The target is a surface-adhesin E family protein from Acinetobacter: MKNIILAGFLLGVIPASSHASDWMHVFDSDTDKYYIDLDSIKTVNGYNKDLIQVWYKMEVYNDIIKDGMGVGDKALVLYNIDCRKETMGVSQAIRYKGVNPLGNSLNVKVPDMRAVIPDTIGAETLDRACTIYKIQNE

The starting binder is a nanobody, numbered sequentially along its chain: EVQLVESGGGLVQPGGSLRLSCAASDYRVFFDRMGWYRQAPGKGREFVAAILFEVWTFYADSVKGRFTISRDNSKNTVYLQMNSLRAEDTAVYYCAAGDGFPRKPTYWGQGTQVTVSS

In silico complex, binder last:
Amino acid sequence: MKNIILAGFLLGVIPASSHASDWMHVFDSDTDKYYIDLDSIKTVNGYNKDLIQVWYKMEVYNDIIKDGMGVGDKALVLYNIDCRKETMGVSQAIRYKGVNPLGNSLNVKVPDMRAVIPDTIGAETLDRACTIYKIQNE
Amino acid sequence: EVQLVESGGGLVQPGGSLRLSCAASDYRVFFDRMGWYRQAPGKGREFVAAILFEVWTFYADSVKGRFTISRDNSKNTVYLQMNSLRAEDTAVYYCAAGDGFPRKPTYWGQGTQVTVSS
Repeated sequence: MKNIILAGFLLGVIPASSHASDWMHVFDSDTDKYYIDLDSIKTVNGYNKDLIQVWYKMEVYNDIIKDGMGVGDKALVLYNIDCRKETMGVSQAIRYKGVNPLGNSLNVKVPDMRAVIPDTIGAETLDRACTIYKIQNE
Repeated sequence: EVQLVESGGGLVQPGGSLRLSCAASDYRVFFDRMGWYRQAPGKGREFVAAILFEVWTFYADSVKGRFTISRDNSKNTVYLQMNSLRAEDTAVYYCAAGDGFPRKPTYWGQGTQVTVSS
């Protein structure tokens, strides 16, 4: 198992052998739980080891904003992250209610890479992905 | 320091239109959510519209079909096109933004006055 620390932990908890993504809960905001797909973390192009791509899943657990996203709604977001420059962009975004996709999706081949702001959810998103990537590729 | 700067407010007759703009002071910072809230005199601040990941738009029921939110990511700027304005739309309109997937805004602008009066 390439990802023995993380994959071994999750396989020890989940009984079924599966080809499904290995989602790990990594942090919460005031409204959403954040999960990272451990199996999705890879370099974007193989030439820049600092530029990675990773799937996140966000699940609404607290609907305090009343903006149309309710408890149990979720989003899958494919981030491009530059771990050296500390920039982040969104390549894909897909929203679901249950198993059914809702609304439009985003698919951007070359997303704009922008600096994350310190002490924000974006900074946490980048830090968790870059830390896990480093562990997986020691 | 990130600042949100609103513009485009003013006085307009009922049935008229206005377009609000909000620009982040540093267009190179990451925001995955931008939106608009408003506060009428003597009332609490209420949600108007938001755009998430450039693709998912959300509107308060009171403005659906009349207001349109859009975003120009190259300038980190959000717009609110307000059509068919009514007296009850009179308020200070605040730009809001955040990063990550928080549905609660992290940053607020200083507001721009919209007055709908005959």

All structures and binding changes described here are a computational model's predictions, not experimental observations.

## Design 1

Changing D to A at position 99, in the binder's CDR3, left predicted affinity about level. The aspartate had hydrogen-bonded to target T120 and rested against T120 and G122, whereas alanine only grazed I121 and G122. That hydrogen bond apparently contributed little. The starting design remained the parent sequence.

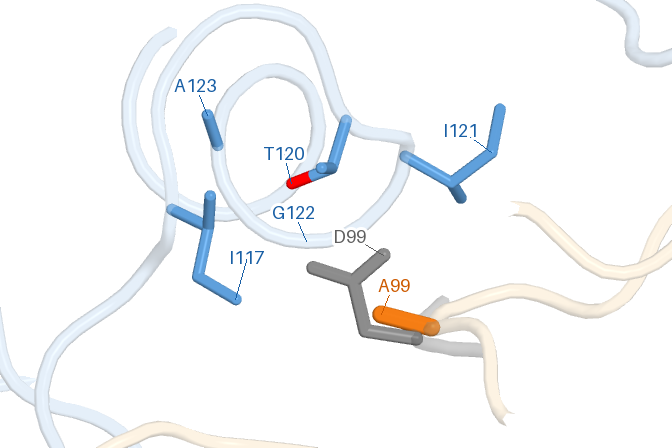
D to A at position 99 near target T120, I121 and G122, with the old side chain gray, the new one orange and target residues blue. Only one of the repeated predictions is pictured each time, with dashes for its possible hydrogen bonds; only those that persist from model to model count as bonds in the text.

## Design 2

With F to Q at position 53, in CDR2, the binder was predicted to bind worse. The ring had covered a nonpolar patch formed by target V77, V90 and A93. Glutamine reached only L106, and binder F30, W56 and F58 also lost some packing. A polar amide was probably a poor cover for this surface, and the edit was dropped.

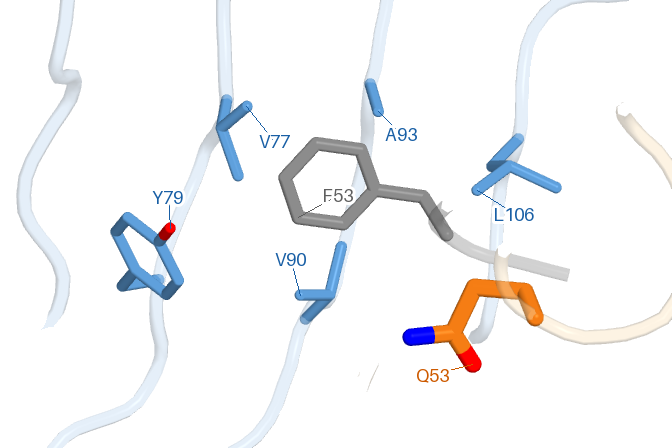
F to Q at position 53, with target V77, V90, A93 and L106.

## Design 3

The CDR2 edit F to R at position 58 was disfavored by the calculation. Phenylalanine had lain against target D67, G68, M69 and R95. Arginine kept only the D67 contact and brought its positive charge close to R95, so lost packing and repulsion may both have counted. The parent sequence kept its phenylalanine.

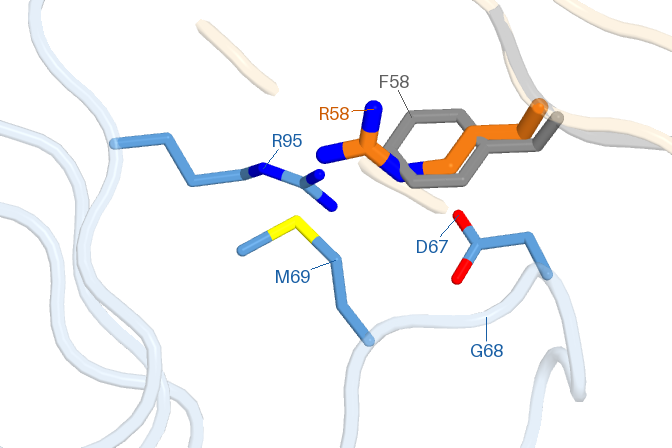
F to R at position 58, with target D67, G68, M69 and R95.

## Design 4

Two CDR3 edits, D to A at position 99 and P to S at position 102, made no clear difference to predicted binding. Alanine lay against target T120 without the hydrogen bond, and serine settled on I121, which proline had only brushed. Binder R103 gained a salt bridge to target D32 but left T31. Neither edit was kept.

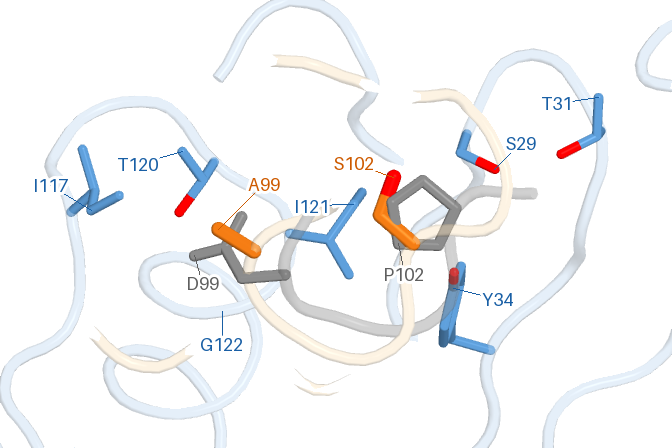
D to A at position 99 and P to S at position 102, with target T31, Y34, T120 and I121.

## Design 5

After E to I at position 54, in CDR2, the binder was about as likely to bind, by the model. Neither side chain made steady contact with the target, so the added hydrophobic group seemingly had nothing to bury itself against. The parent sequence stayed unchanged.

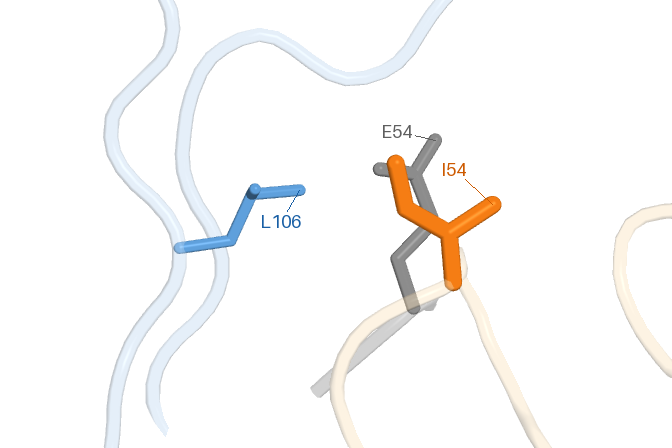
E to I at position 54, with target L106.

## Design 6

Predicted affinity rose with L to E at position 52 and D to S at position 99. In CDR2, leucine had made no lasting contact, while glutamate formed a salt bridge with target R95. Serine gave up the aspartate's hydrogen bond to target T120 and made a backbone-to-backbone one with G122. Binder F53 also moved from target V77 and A93 toward L106.

Pairing an acid with R95 is a plausible source of the gain, but the two edits were not separated. This design became the parent sequence.

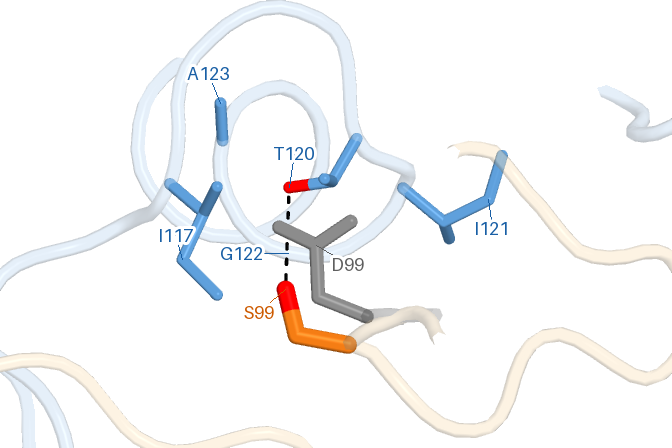
D to S at position 99, with target T120, I121 and G122.

## Design 7

This design combined R to K at position 28, R to G at position 33 and G to Y at position 100, and it was predicted to bind far worse. Position 28, in CDR1, only skimmed the target with either residue. Glycine at 33 removed a salt bridge to target D67, along with an unfavorable approach to R95. Tyrosine at 100 leaned on target Y34 and M58 but lacked the glycine's backbone hydrogen bond to Y34.

The new packing may have been poor compensation for two lost polar links, though no single edit can be blamed. All three were discarded.

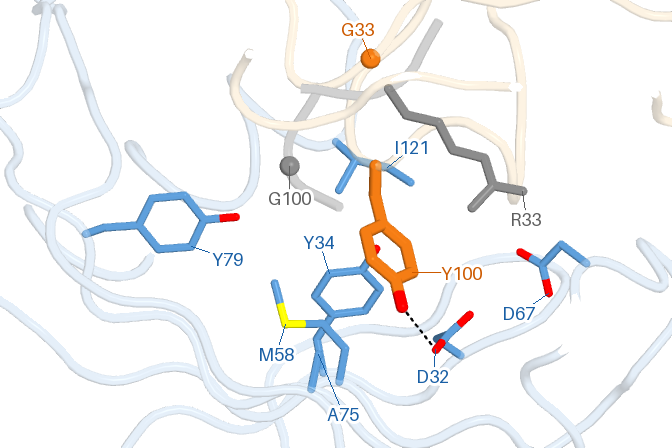
G to Y at position 100 and R to G at position 33, with target Y34, M58 and D67.

## Design 8

The edits F to P at position 53, V to M at position 55 and R to Y at position 103 together made the binder less likely to bind, by the model. Binder F53 and V55 had covered target V90, N104 and L106 between them, and neither replacement held a steady contact. Binder R103 had formed salt bridges with target D32, D63 and D67, but the pose shifted and tyrosine ended up grazing V90, R95 and L106.

Losing nonpolar and charged anchors at once could explain the shift. The parent sequence was retained.

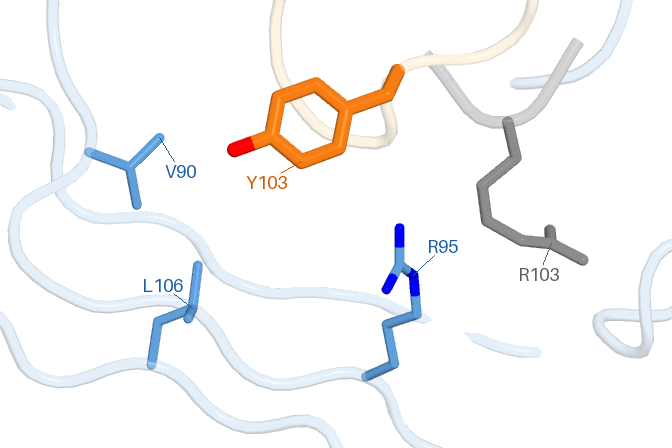
R to Y at position 103, with target V90, R95 and L106 and the old binder overlaid on the new pose.

## Design 9

Predicted affinity fell sharply with R to K at position 33, E to Q at position 52 and R to F at position 103. Lysine preserved the salt bridge to target D67, but neutral glutamine lost the one to R95. Phenylalanine gave up all three of the arginine's salt bridges and its hydrogen bond to the target M69 backbone, and merely brushed I65.

Both aromatic replacements at 103 thus appeared in disfavored designs, suggesting that this acidic region suits a positive charge, although other edits accompanied each. Nothing was carried forward.

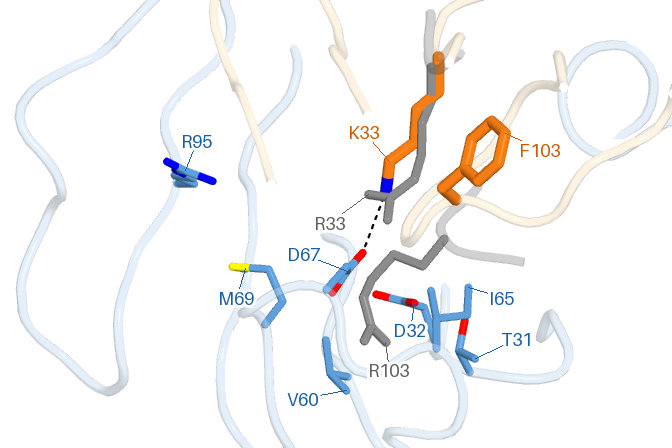
R to F at position 103 and R to K at position 33, with target D32, I65, D67 and M69.

## Design 10

The calculation disfavored the combination of F to Y at position 58, S to L at position 99 and Y to L at position 107. Tyrosine at 58 stayed on target M69 and added a hydrogen bond to R95. Leucine at 99 kept the backbone bond to target G122 and reached I117 and T120, the residues that binder Y107 had covered, while leucine at 107 lost contact.

Binder G100 also switched its backbone hydrogen bond from target Y34 to Y79, and binder R103 approached the like-charged R95. These CDR3 rearrangements may have outweighed the new bond at 58. The parent sequence stood.

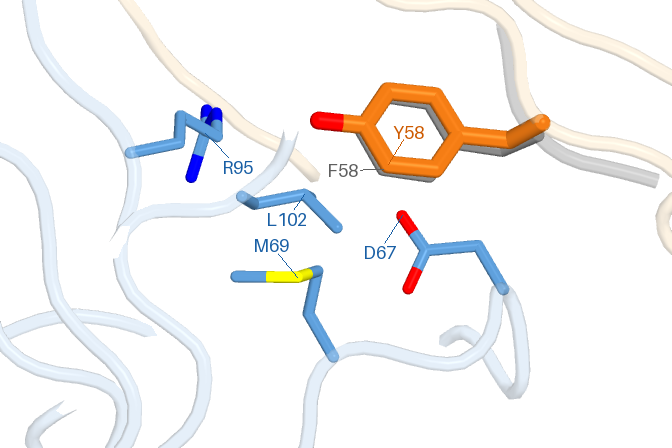
F to Y at position 58, with target D67, M69 and R95.

## Design 11

A single CDR1 edit, F to I at position 31, was predicted to bind better. Both side chains rested on target I117, so the direct contact does not explain the gain. The smaller residue may have let its neighbors settle, since binder F30 regained target V90 and binder S99 gained packing on T120. This became the parent sequence.

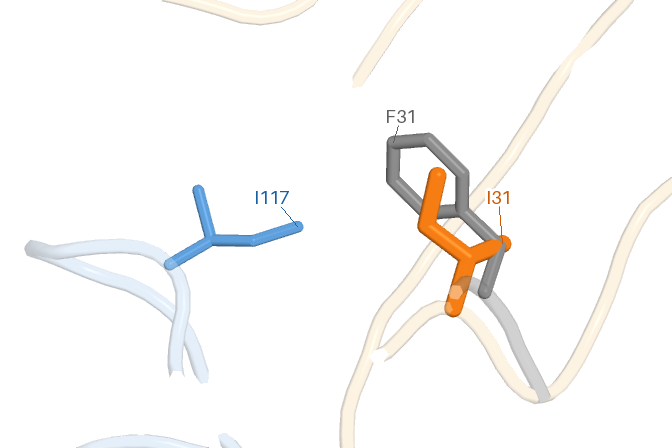
F to I at position 31, with target I117.

## Design 12

With R to N at position 28, F to Y at position 58 and F to L at position 101, the binder was more likely to bind, by the model. Asparagine preserved the backbone pairing with target A115. Tyrosine stayed against target D67 and M69, and its hydroxyl offered R95 a hydrogen-bond partner. Leucine kept the backbone bond to target Y34 but gave up the ring's packing on M58 and V77. Elsewhere, binder F30 gained target G89 and binder F53 regained A93, while binder I31 left I117.

The same tyrosine had appeared in disfavored design 10, so its hydrogen bond did not guarantee a gain. All three edits entered the parent sequence, their separate contributions unknown.

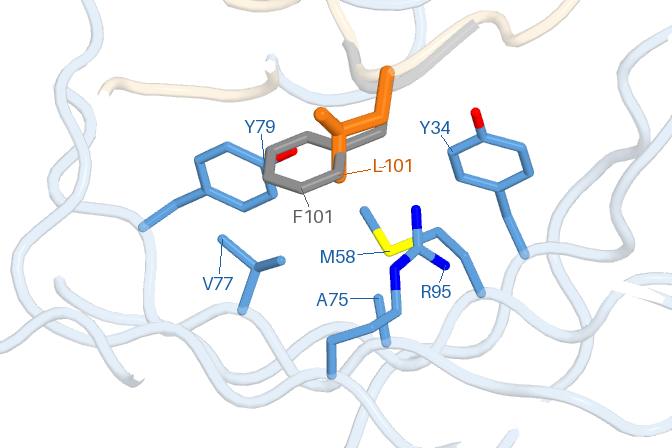
F to L at position 101, with target Y34, M58 and V77.

## Design 13

Predicted affinity held roughly steady after N to A at position 28 and S to D at position 99. Alanine paired with the target A115 backbone just as asparagine had, a bond that needs no particular side chain. Aspartate restored the hydrogen bond to target T120 and kept the one to G122, again with no evident benefit from the T120 bond. Neither edit was adopted.

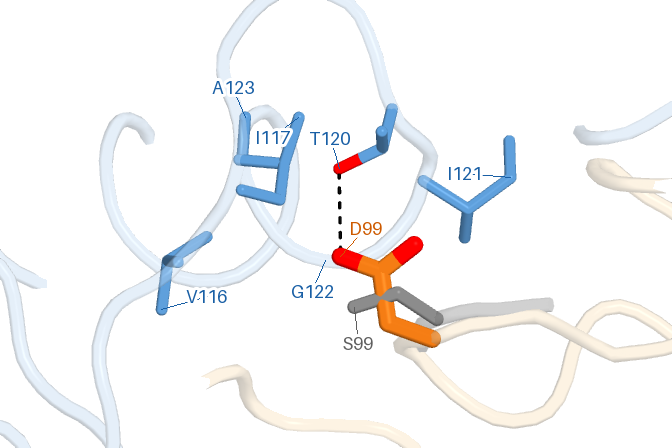
S to D at position 99, with target T120 and G122.

## Design 14

The calculation was essentially indifferent to F to M at position 30, in CDR1. Methionine kept the packing on target M88 and R114 and the backbone bond to A115, but lost Y79, G89 and V90. A flexible nonpolar chain seemed sufficient here. The salt bridge from binder E52 to target R95 also disappeared, which cautions against treating it as essential. The parent sequence kept F30.

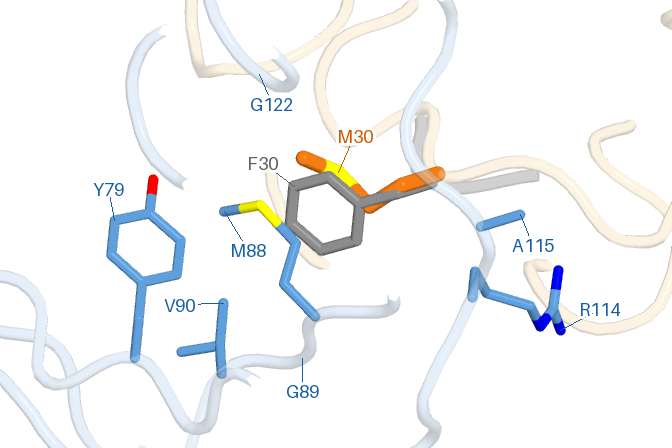
F to M at position 30, with target Y79, M88, V90 and R114.

## Design 15

A binder carrying N to V at position 28, G to Y at position 100 and Y to N at position 107 was predicted to bind worse. Valine touched target I117 but lost the backbone pairing with A115. Tyrosine at 100 packed widely, from target M88 to T120 and G122, and hydrogen-bonded to the I117 backbone, but the bond to Y34 vanished. Asparagine at 107 no longer reached target I117 or T120.

As in design 7, a bulky residue at 100 may have disturbed the loop's backbone contact. The edits were not kept.

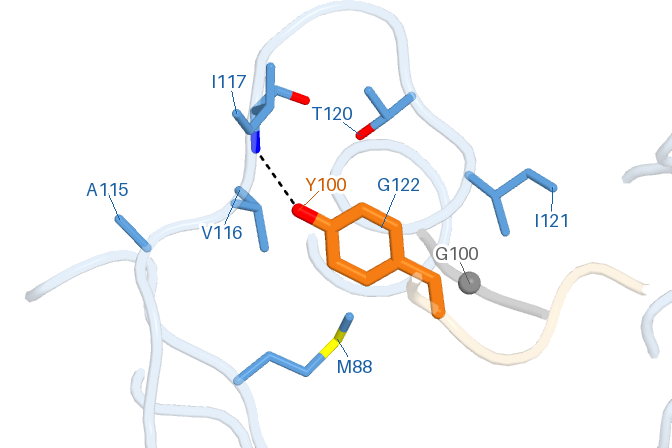
G to Y at position 100, with target M88, I117, T120 and G122.

## The overall best design

Design 12 was the best overall and was predicted to bind far better than the start, with a confidently modelled interface. It carried N28, I31, E52, Y58, S99 and L101.

Its sequence was: EVQLVESGGGLVQPGGSLRLSCAASDYNVFIDRMGWYRQAPGKGREFVAAIEFEVWTYYADSVKGRFTISRDNSKNTVYLQMNSLRAEDTAVYYCAAGSGLPRKPTYWGQGTQVTVSS

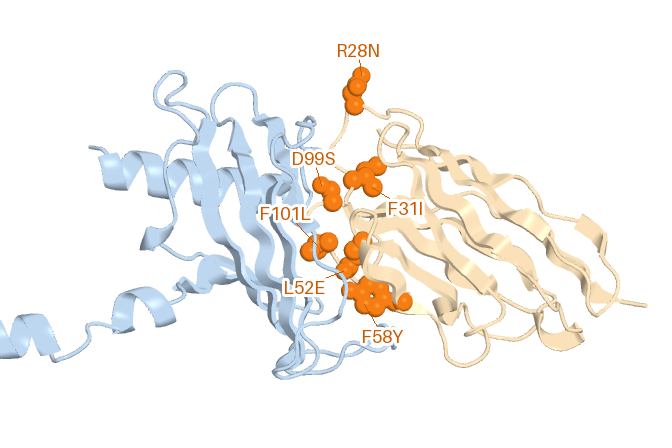
The final complex, with the target pale blue, the binder pale orange and side chains that differ from the start as orange spheres.

## What this target wants

The predictions favor nonpolar side chains on the target's hydrophobic surfaces: binder F53 and V55 around target V90, A93 and L106, F or M at 30 on M88, and Y107 on I117 and T120. Binder W56 also packed extensively, though it was never edited. At 31, isoleucine was preferred to phenylalanine.

They also favor matched charges, with binder R33 and R103 facing target D67 and its acidic neighbors. Near target R95, the best design placed an acid at 52 and a tyrosine at 58. Backbone hydrogen bonds from binder 28 and 30 to target A115, from 99 to G122, and from 100 and 101 to Y34 completed the interface. Position 99 accepted A, S or D, and position 54 tolerated isoleucine.

The calculations argue against glutamine at 53 and arginine at 58. Less directly, because these edits came in groups, they also argue against removing the positive charge at 33 or 103, replacing G100 with a bulky residue, or losing the aromatic ring at 107.